The target was a PqqD family protein from Streptomyces, or possibly a single domain of it.

Target sequence: MSGTQQNVHTSVPTRRLDARVRNVRGQMMVAGPTQAFELSETAAFIWKQIDGSNTVAQIGRLLASEYEVDEQTAVEDTAEVIAELAASSVITLA

Starting nanobody, numbered sequentially along the chain: DVQLVESGGGLVQAGGSLRVSCAASGRIFSKYPMGWFRQAPGKEREFVAAISRTAGLMYYADSVKGRFTISRDSAKNTVYLQMNSLKPEDTAVYYCAAGRRYTAGLVGNEEYYDYWGQGTQVTVSS

Folding the sequences together gives this model.
Amino acid sequence: MSGTQQNVHTSVPTRRLDARVRNVRGQMMVAGPTQAFELSETAAFIWKQIDGSNTVAQIGRLLASEYEVDEQTAVEDTAEVIAELAASSVITLA
Amino acid sequence: DVQLVESGGGLVQAGGSLRVSCAASGRIFSKYPMGWFRQAPGKEREFVAAISRTAGLMYYADSVKGRFTISRDSAKNTVYLQMNSLKPEDTAVYYCAAGRRYTAGLVGNEEYYDYWGQGTQVTVSS
């Protein structure tokens, strides 16, 4: 309970209701409260899996399957992207 | 030791394209988001583009959206800025910067970047 740095792999991310999403020329754009940014192809895949039900680890395993890459690496990369999205105030973690 | 070295600047005609590169030490590259700033003669340095540590998130100044693309290559510890549809107003010295862990809404603020290159000149002729 104390220490907000719990194992992020078991956390469940949820998109914030006020995050705006657009696709422009095949590029996903996300707008948070202060800035908009583009997502890479793999970050966009991760974003699409954020549904309030999948854990970070589950999203990482989906990424590994989609791109045929090492599962441990995919889960760690997913956790880092999710941390960046949370820092941009477009998702929350539970 | 921390070194950022830009390259790839030069003279190009309006409407043309150019790619500038920033080679970074492995410690800086693996740890920090990276950005590009530019300074035209007589003007303050302004934000151009930034890319998150994972390359998952990319940010652009309004003046360059749709024309410039930032990317990073972890195998080469290098950040690129691909500049297309160049205009004379893009003429500037382009600086690479590496900062602290990014905070939303602050990526365009020079104060969040601790490491700076010496710059590479880009000149766009009409």

All structures and binding effects described here were predicted from modelled interfaces, and none was measured.

The first round made the swap L57->I in the binder's CDR2, and the predicted effect on binding was a loss. L57 had lain against the target's strand residues F37 and L39 and its helix residues E84 and L85. Isoleucine is similarly hydrophobic but branches closer to the backbone, which may have fitted this space poorly. The variant could not be placed reliably, so the starting design remained the current lead.

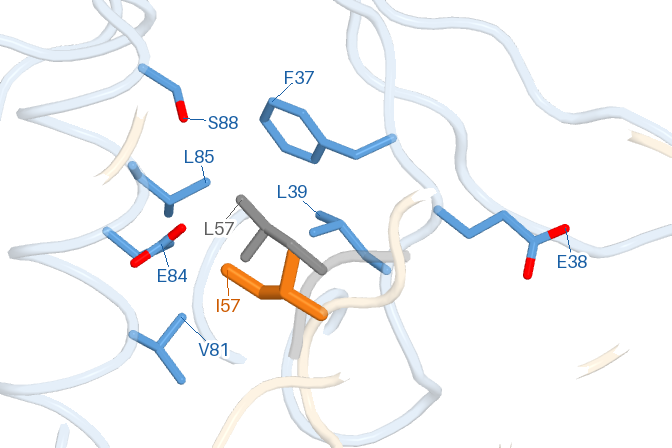
The binder's L57->I near target F37, L39, E84 and L85, with the old side chain in gray, the new one in orange and target residues in blue. In every panel, a dashed line is a polar contact in that particular model; the discussion ignores those that don't recur across predictions.

With L57->E at the same position, the variant was expected to bind far less tightly than the current lead. Its placement on the target was again uncertain. A plausible reading was that glutamate brought a charge among the target's hydrophobic F37, L39 and L85, and close to the like charge of E84.

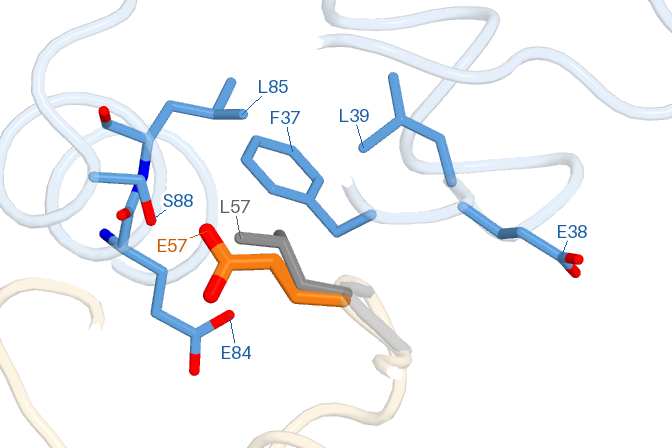
L57->E laid onto the earlier design's pose, near target F37, L39, E84 and L85.

The swap S52->I, also in CDR2, presumably made the binder far inferior to the current lead. S52 had rested against the target's E84 and formed a hydrogen bond with it. Isoleucine is larger and has no hydroxyl to offer a carboxylate, and either difference could have mattered, although no dependable model of the complex emerged.

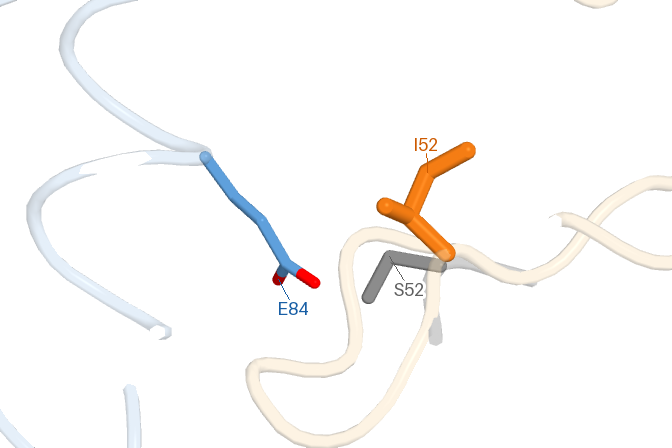
S52->I laid onto the earlier design's pose, beside target E84.

The G56->T variant was predicted to bind the target much worse. The binder's G56, in CDR2, had made a hydrogen bond from its backbone to that of the target's loop residue S40. Glycine fits tight spaces and adopts backbone angles that threonine disfavors, so crowding or strain was possible. The variant's own contacts could not be established.

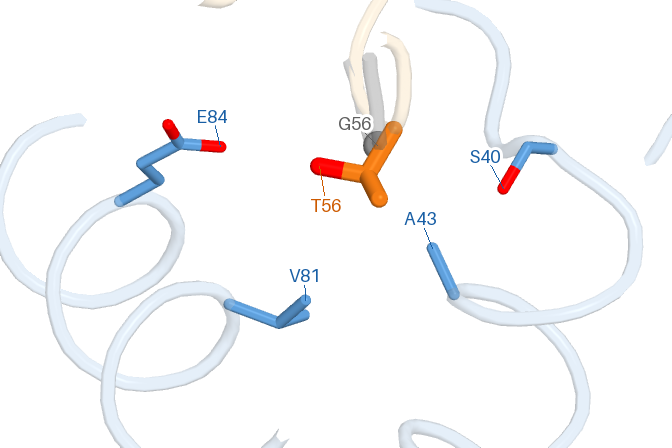
G56->T with target S40, A43, V81 and E84.

Carrying L106->N in CDR3, the binder formed a modelled interaction stronger than that of the current lead. Both leucine and asparagine only grazed the target's Q35, so the contacts did not explain the gain, though a polar side chain may have suited this peripheral position. The variant became the current lead.

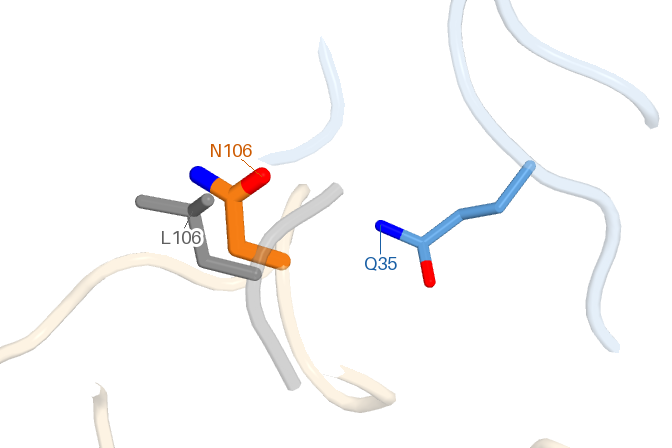
L106->N beside target Q35.

For M58->K in CDR2, the binding prediction was a large loss. The binder's M58 had formed a backbone hydrogen bond with the target's E38 while lying against E38 and S40. Lysine kept the bond but lost the packing, and the binder's T54 also lost touch with the target's V81. No salt bridge to E38 appeared, suggesting that methionine's nonpolar surface was worth more here than a complementary charge.

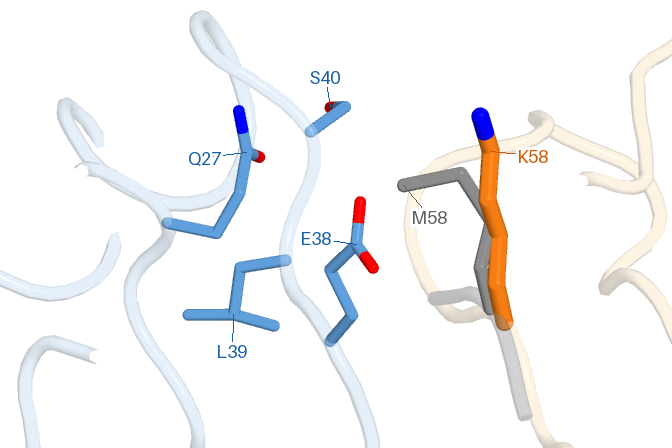
M58->K with target Q27, E38, L39 and S40.

Taken alone, T54->S in CDR2 gave a variant expected to bind more tightly than the current lead. T54 had touched the target's E80, V81 and E84, hydrogen bonding to E84 through both backbone and side chain. Serine kept those bonds and the packing against E80, gave up the other packing, and added a backbone hydrogen bond to E80. The binder's A104 also gained a backbone bond with the target's A87. Removing the methyl group may have let the loop settle better against the helix, and the swap was carried forward.

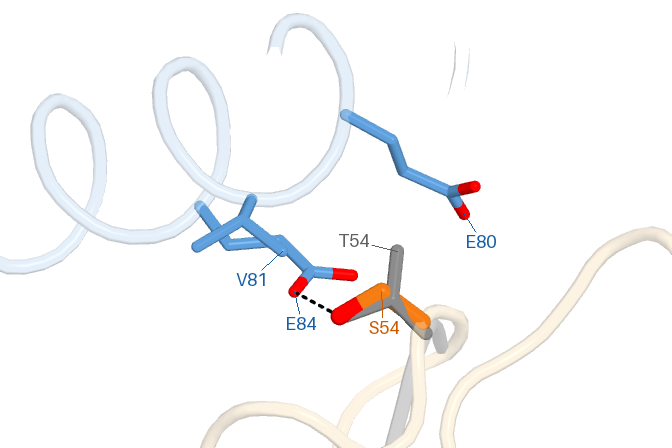
T54->S with target E80, V81 and E84.

In terms of predicted binding, A104->L in CDR3 left the binder on par with the current lead. The binder's A104 had touched the target's S88 in addition to bonding with A87, whereas leucine merely brushed Q35. Giving up these contacts had little apparent cost, which suggested that they were dispensable. The swap was not kept.

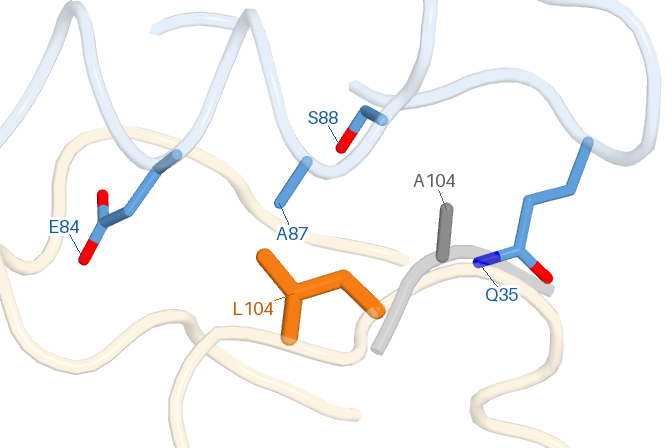
A104->L with target Q35, E84, A87 and S88.

The swap L57->I was then repeated on the current lead, which now carried N106 and S54, and was computed to bind much worse. Isoleucine still touched the target's F37, E84 and L85 but no longer reached L39. Meanwhile, the binder's A104 exchanged its bond with the target's A87 for contact with Q35. Together with the earlier swaps at position 57, this suggested that the site required leucine's shape as well as its hydrophobicity.

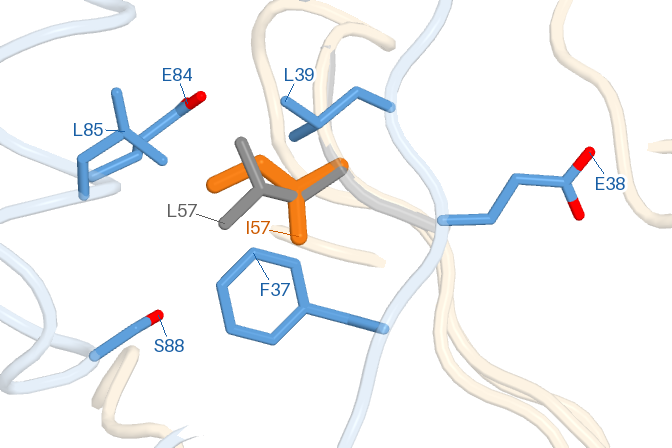
L57->I with target F37, L39, E84 and L85.

With S52->Y, the binder's predicted interaction was far weaker than that of the current lead. The model could not settle on a position for the variant. Tyrosine has a hydroxyl, but carries it at the far end of a large ring, so it probably could not reproduce serine's close hydrogen bond to the target's E84.

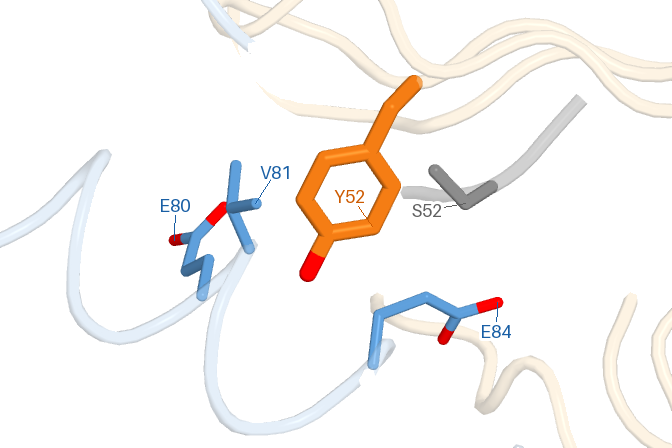
S52->Y with target E80, V81 and E84.

The predicted result of G56->Q was a large loss of binding. Glutamine preserved the backbone bond with the target's S40, added a further hydrogen bond to that residue and touched V81, while the binder's M58 lost contact with S40. The added contacts thus did not account for the outcome. As with threonine, the likelier explanation was that a side chain at position 56 strained or displaced the loop.

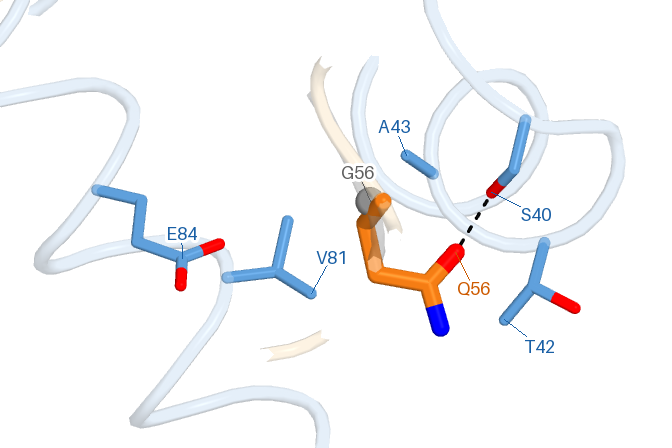
G56->Q with target S40, T42, A43, V81 and E84.

The Y59->L variant, altered in CDR2, was expected to bind less tightly than the current lead. The binder's Y59 had lain against the target's Q35 and F37 and made a hydrogen bond to S88. Leucine retained only the contact with Q35. It seemed to be a poor substitute for a longer, flat aromatic side chain beside F37.

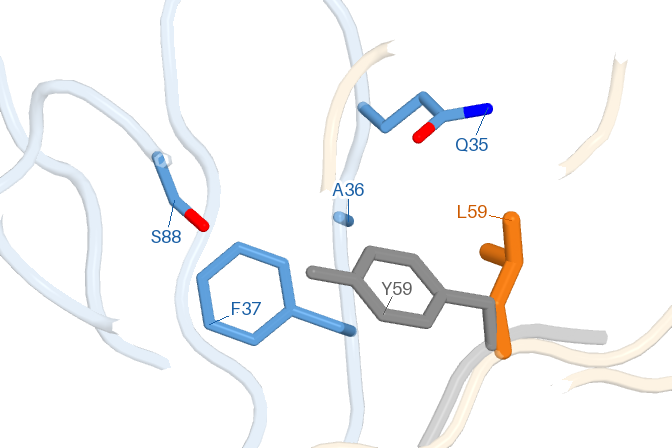
Y59->L with target Q35, A36, F37 and S88.

Introducing S54->H presumably left the binder far inferior to the current lead. S54 had sat tightly against the target's helix, hydrogen bonded to E80 and E84, and no trustworthy arrangement was found with histidine in its place. Since serine had also outperformed threonine, the position appeared to have room only for a small side chain.

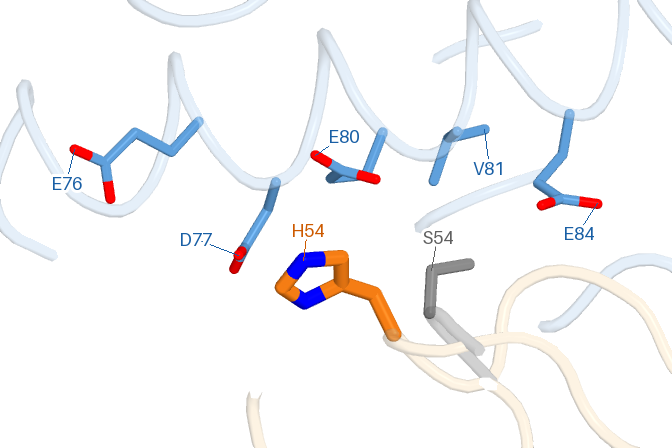
S54->H with target D77, E80, V81 and E84.

The Y59->E variant was modelled as binding the target worse. Glutamate still touched the target's Q35 and F37 but made no bond to S88. The binder's framework residue Y60 lost contact with the target's E38, and the binder's A104 traded its bond with A87 for contact with F37. Both replacements for Y59 lacked the ring and the S88 bond, so these rounds could not separate their contributions.

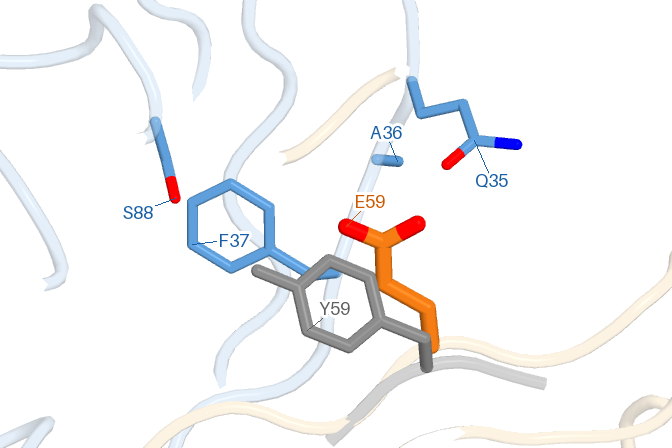
Y59->E with target Q35, A36, F37 and S88.

Carrying S52->T, the binder formed a computed interaction weaker than that of the current lead. Threonine kept both the hydrogen bond and the packing with the target's E84, so the contacts alone did not explain the decline. The penalty was milder than with isoleucine or tyrosine, consistent with a site that needed a hydroxyl near the backbone and tolerated little added bulk.

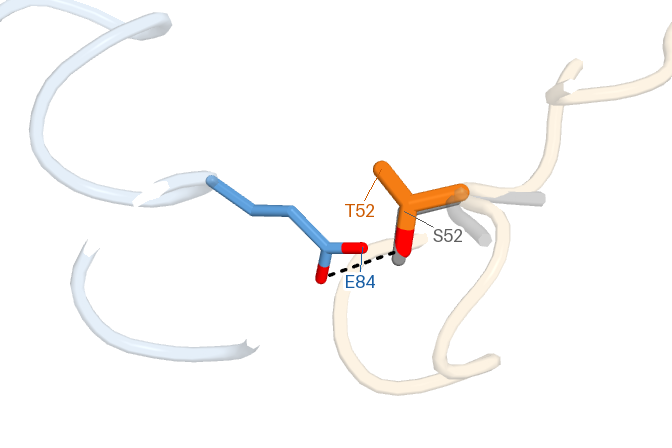
S52->T beside target E84.

For G105->L in CDR3, the prediction was essentially no change in binding. The hydrogen bond from this residue's backbone to the target's Q35 survived, as a main-chain bond can when the side chain changes. Elsewhere, the binder lost the packing of S52 against E84, the bond from Y59 to S88 and the bond from A104 to A87. The neutral outcome hinted that these were not essential, and the current lead stayed as it was.

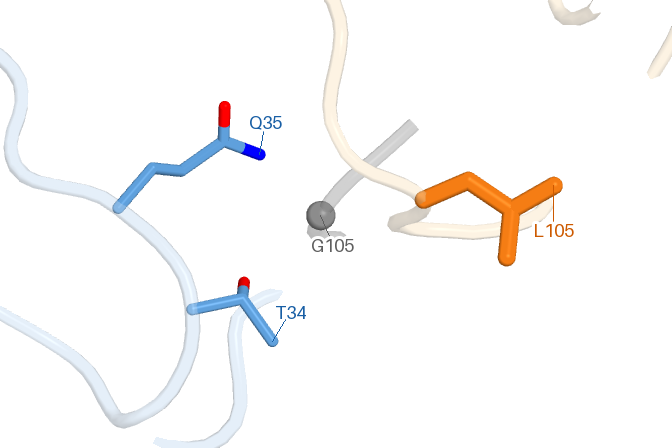
G105->L with target T34 and Q35.

Taken alone, T103->L in CDR3 yielded a variant predicted to bind more tightly than the current lead. Neither threonine nor leucine made lasting contact with the target. However, the binder's R101 gained a salt bridge with the target's E80, while the bonds from the binder's Y59 to S88 and A104 to A87 disappeared. The effect was probably indirect, with a shift in CDR3 bringing the arginine to the acidic helix. This variant became the current lead.

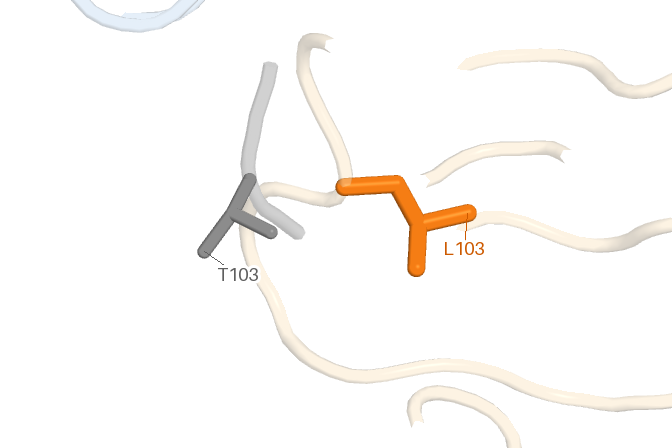
T103->L, with no target residue close enough to be drawn.

The neighboring swap Y102->L presumably made the binder inferior to the current lead. The binder's Y102 had covered A83, E84 and A87 on the target's helix. Leucine made no persistent contact, and the salt bridge from the binder's R101 to the target's E80 was lost as well. The broad ring may have both supplied packing and held this part of CDR3 in place, and tyrosine was retained.

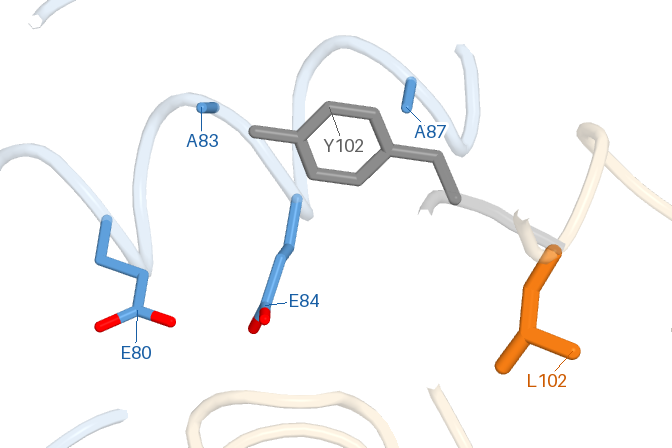
Y102->L with target E80, A83, E84 and A87.

The best design overall combined L106->N, T54->S and T103->L. It was predicted to bind far better than the starting nanobody, and its interface was modelled with confidence.

Final sequence: DVQLVESGGGLVQAGGSLRVSCAASGRIFSKYPMGWFRQAPGKEREFVAAISRSAGLMYYADSVKGRFTISRDSAKNTVYLQMNSLKPEDTAVYYCAAGRRYLAGNVGNEEYYDYWGQGTQVTVSS

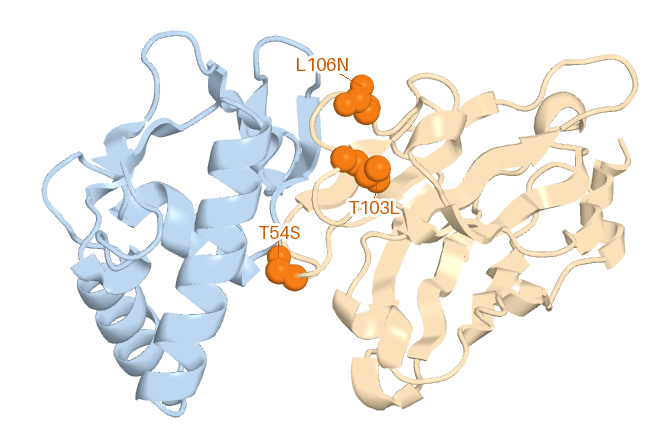
The whole final complex, with the target in pale blue, the binder in pale orange and the side chains that differ from the start as orange spheres.

Taken together, the predictions favored a binder whose CDR2 closely fitted both the target's acidic helix and the strand beside it. At the helix, they favored small hydroxyl side chains at binder positions 52 and 54, with serine the best tried at each, to hydrogen bond with the target's E84. The target's E80 formed salt bridges with the binder's R53 and R101, although neither arginine was itself swapped. Along the strand and adjoining loop, the preferred binder residues were glycine at 56, bonded to the backbone of S40, and methionine at 58, bonded to the backbone of E38 and lying across E38, L39 and S40. Leucine at 57 bridged strand and helix through the target's F37, L39, E84 and L85.

The predictions also favored tyrosine at binder position 59, against the target's Q35 and F37, and at 102, over A83, E84 and A87. The ring of Y59 probably mattered more than its bond to S88, which the best design lacked. At the margin of the interface, leucine at 103 and asparagine at 106 were preferred despite little or no direct contact, while leucine at 104 or 105 brought no advantage. The changes to avoid, on these predictions, were added bulk at 52 or 54, a side chain at 56, branching near the backbone at 57, a charge at 57, 58 or 59, and the loss of the aromatic ring at 59 or 102.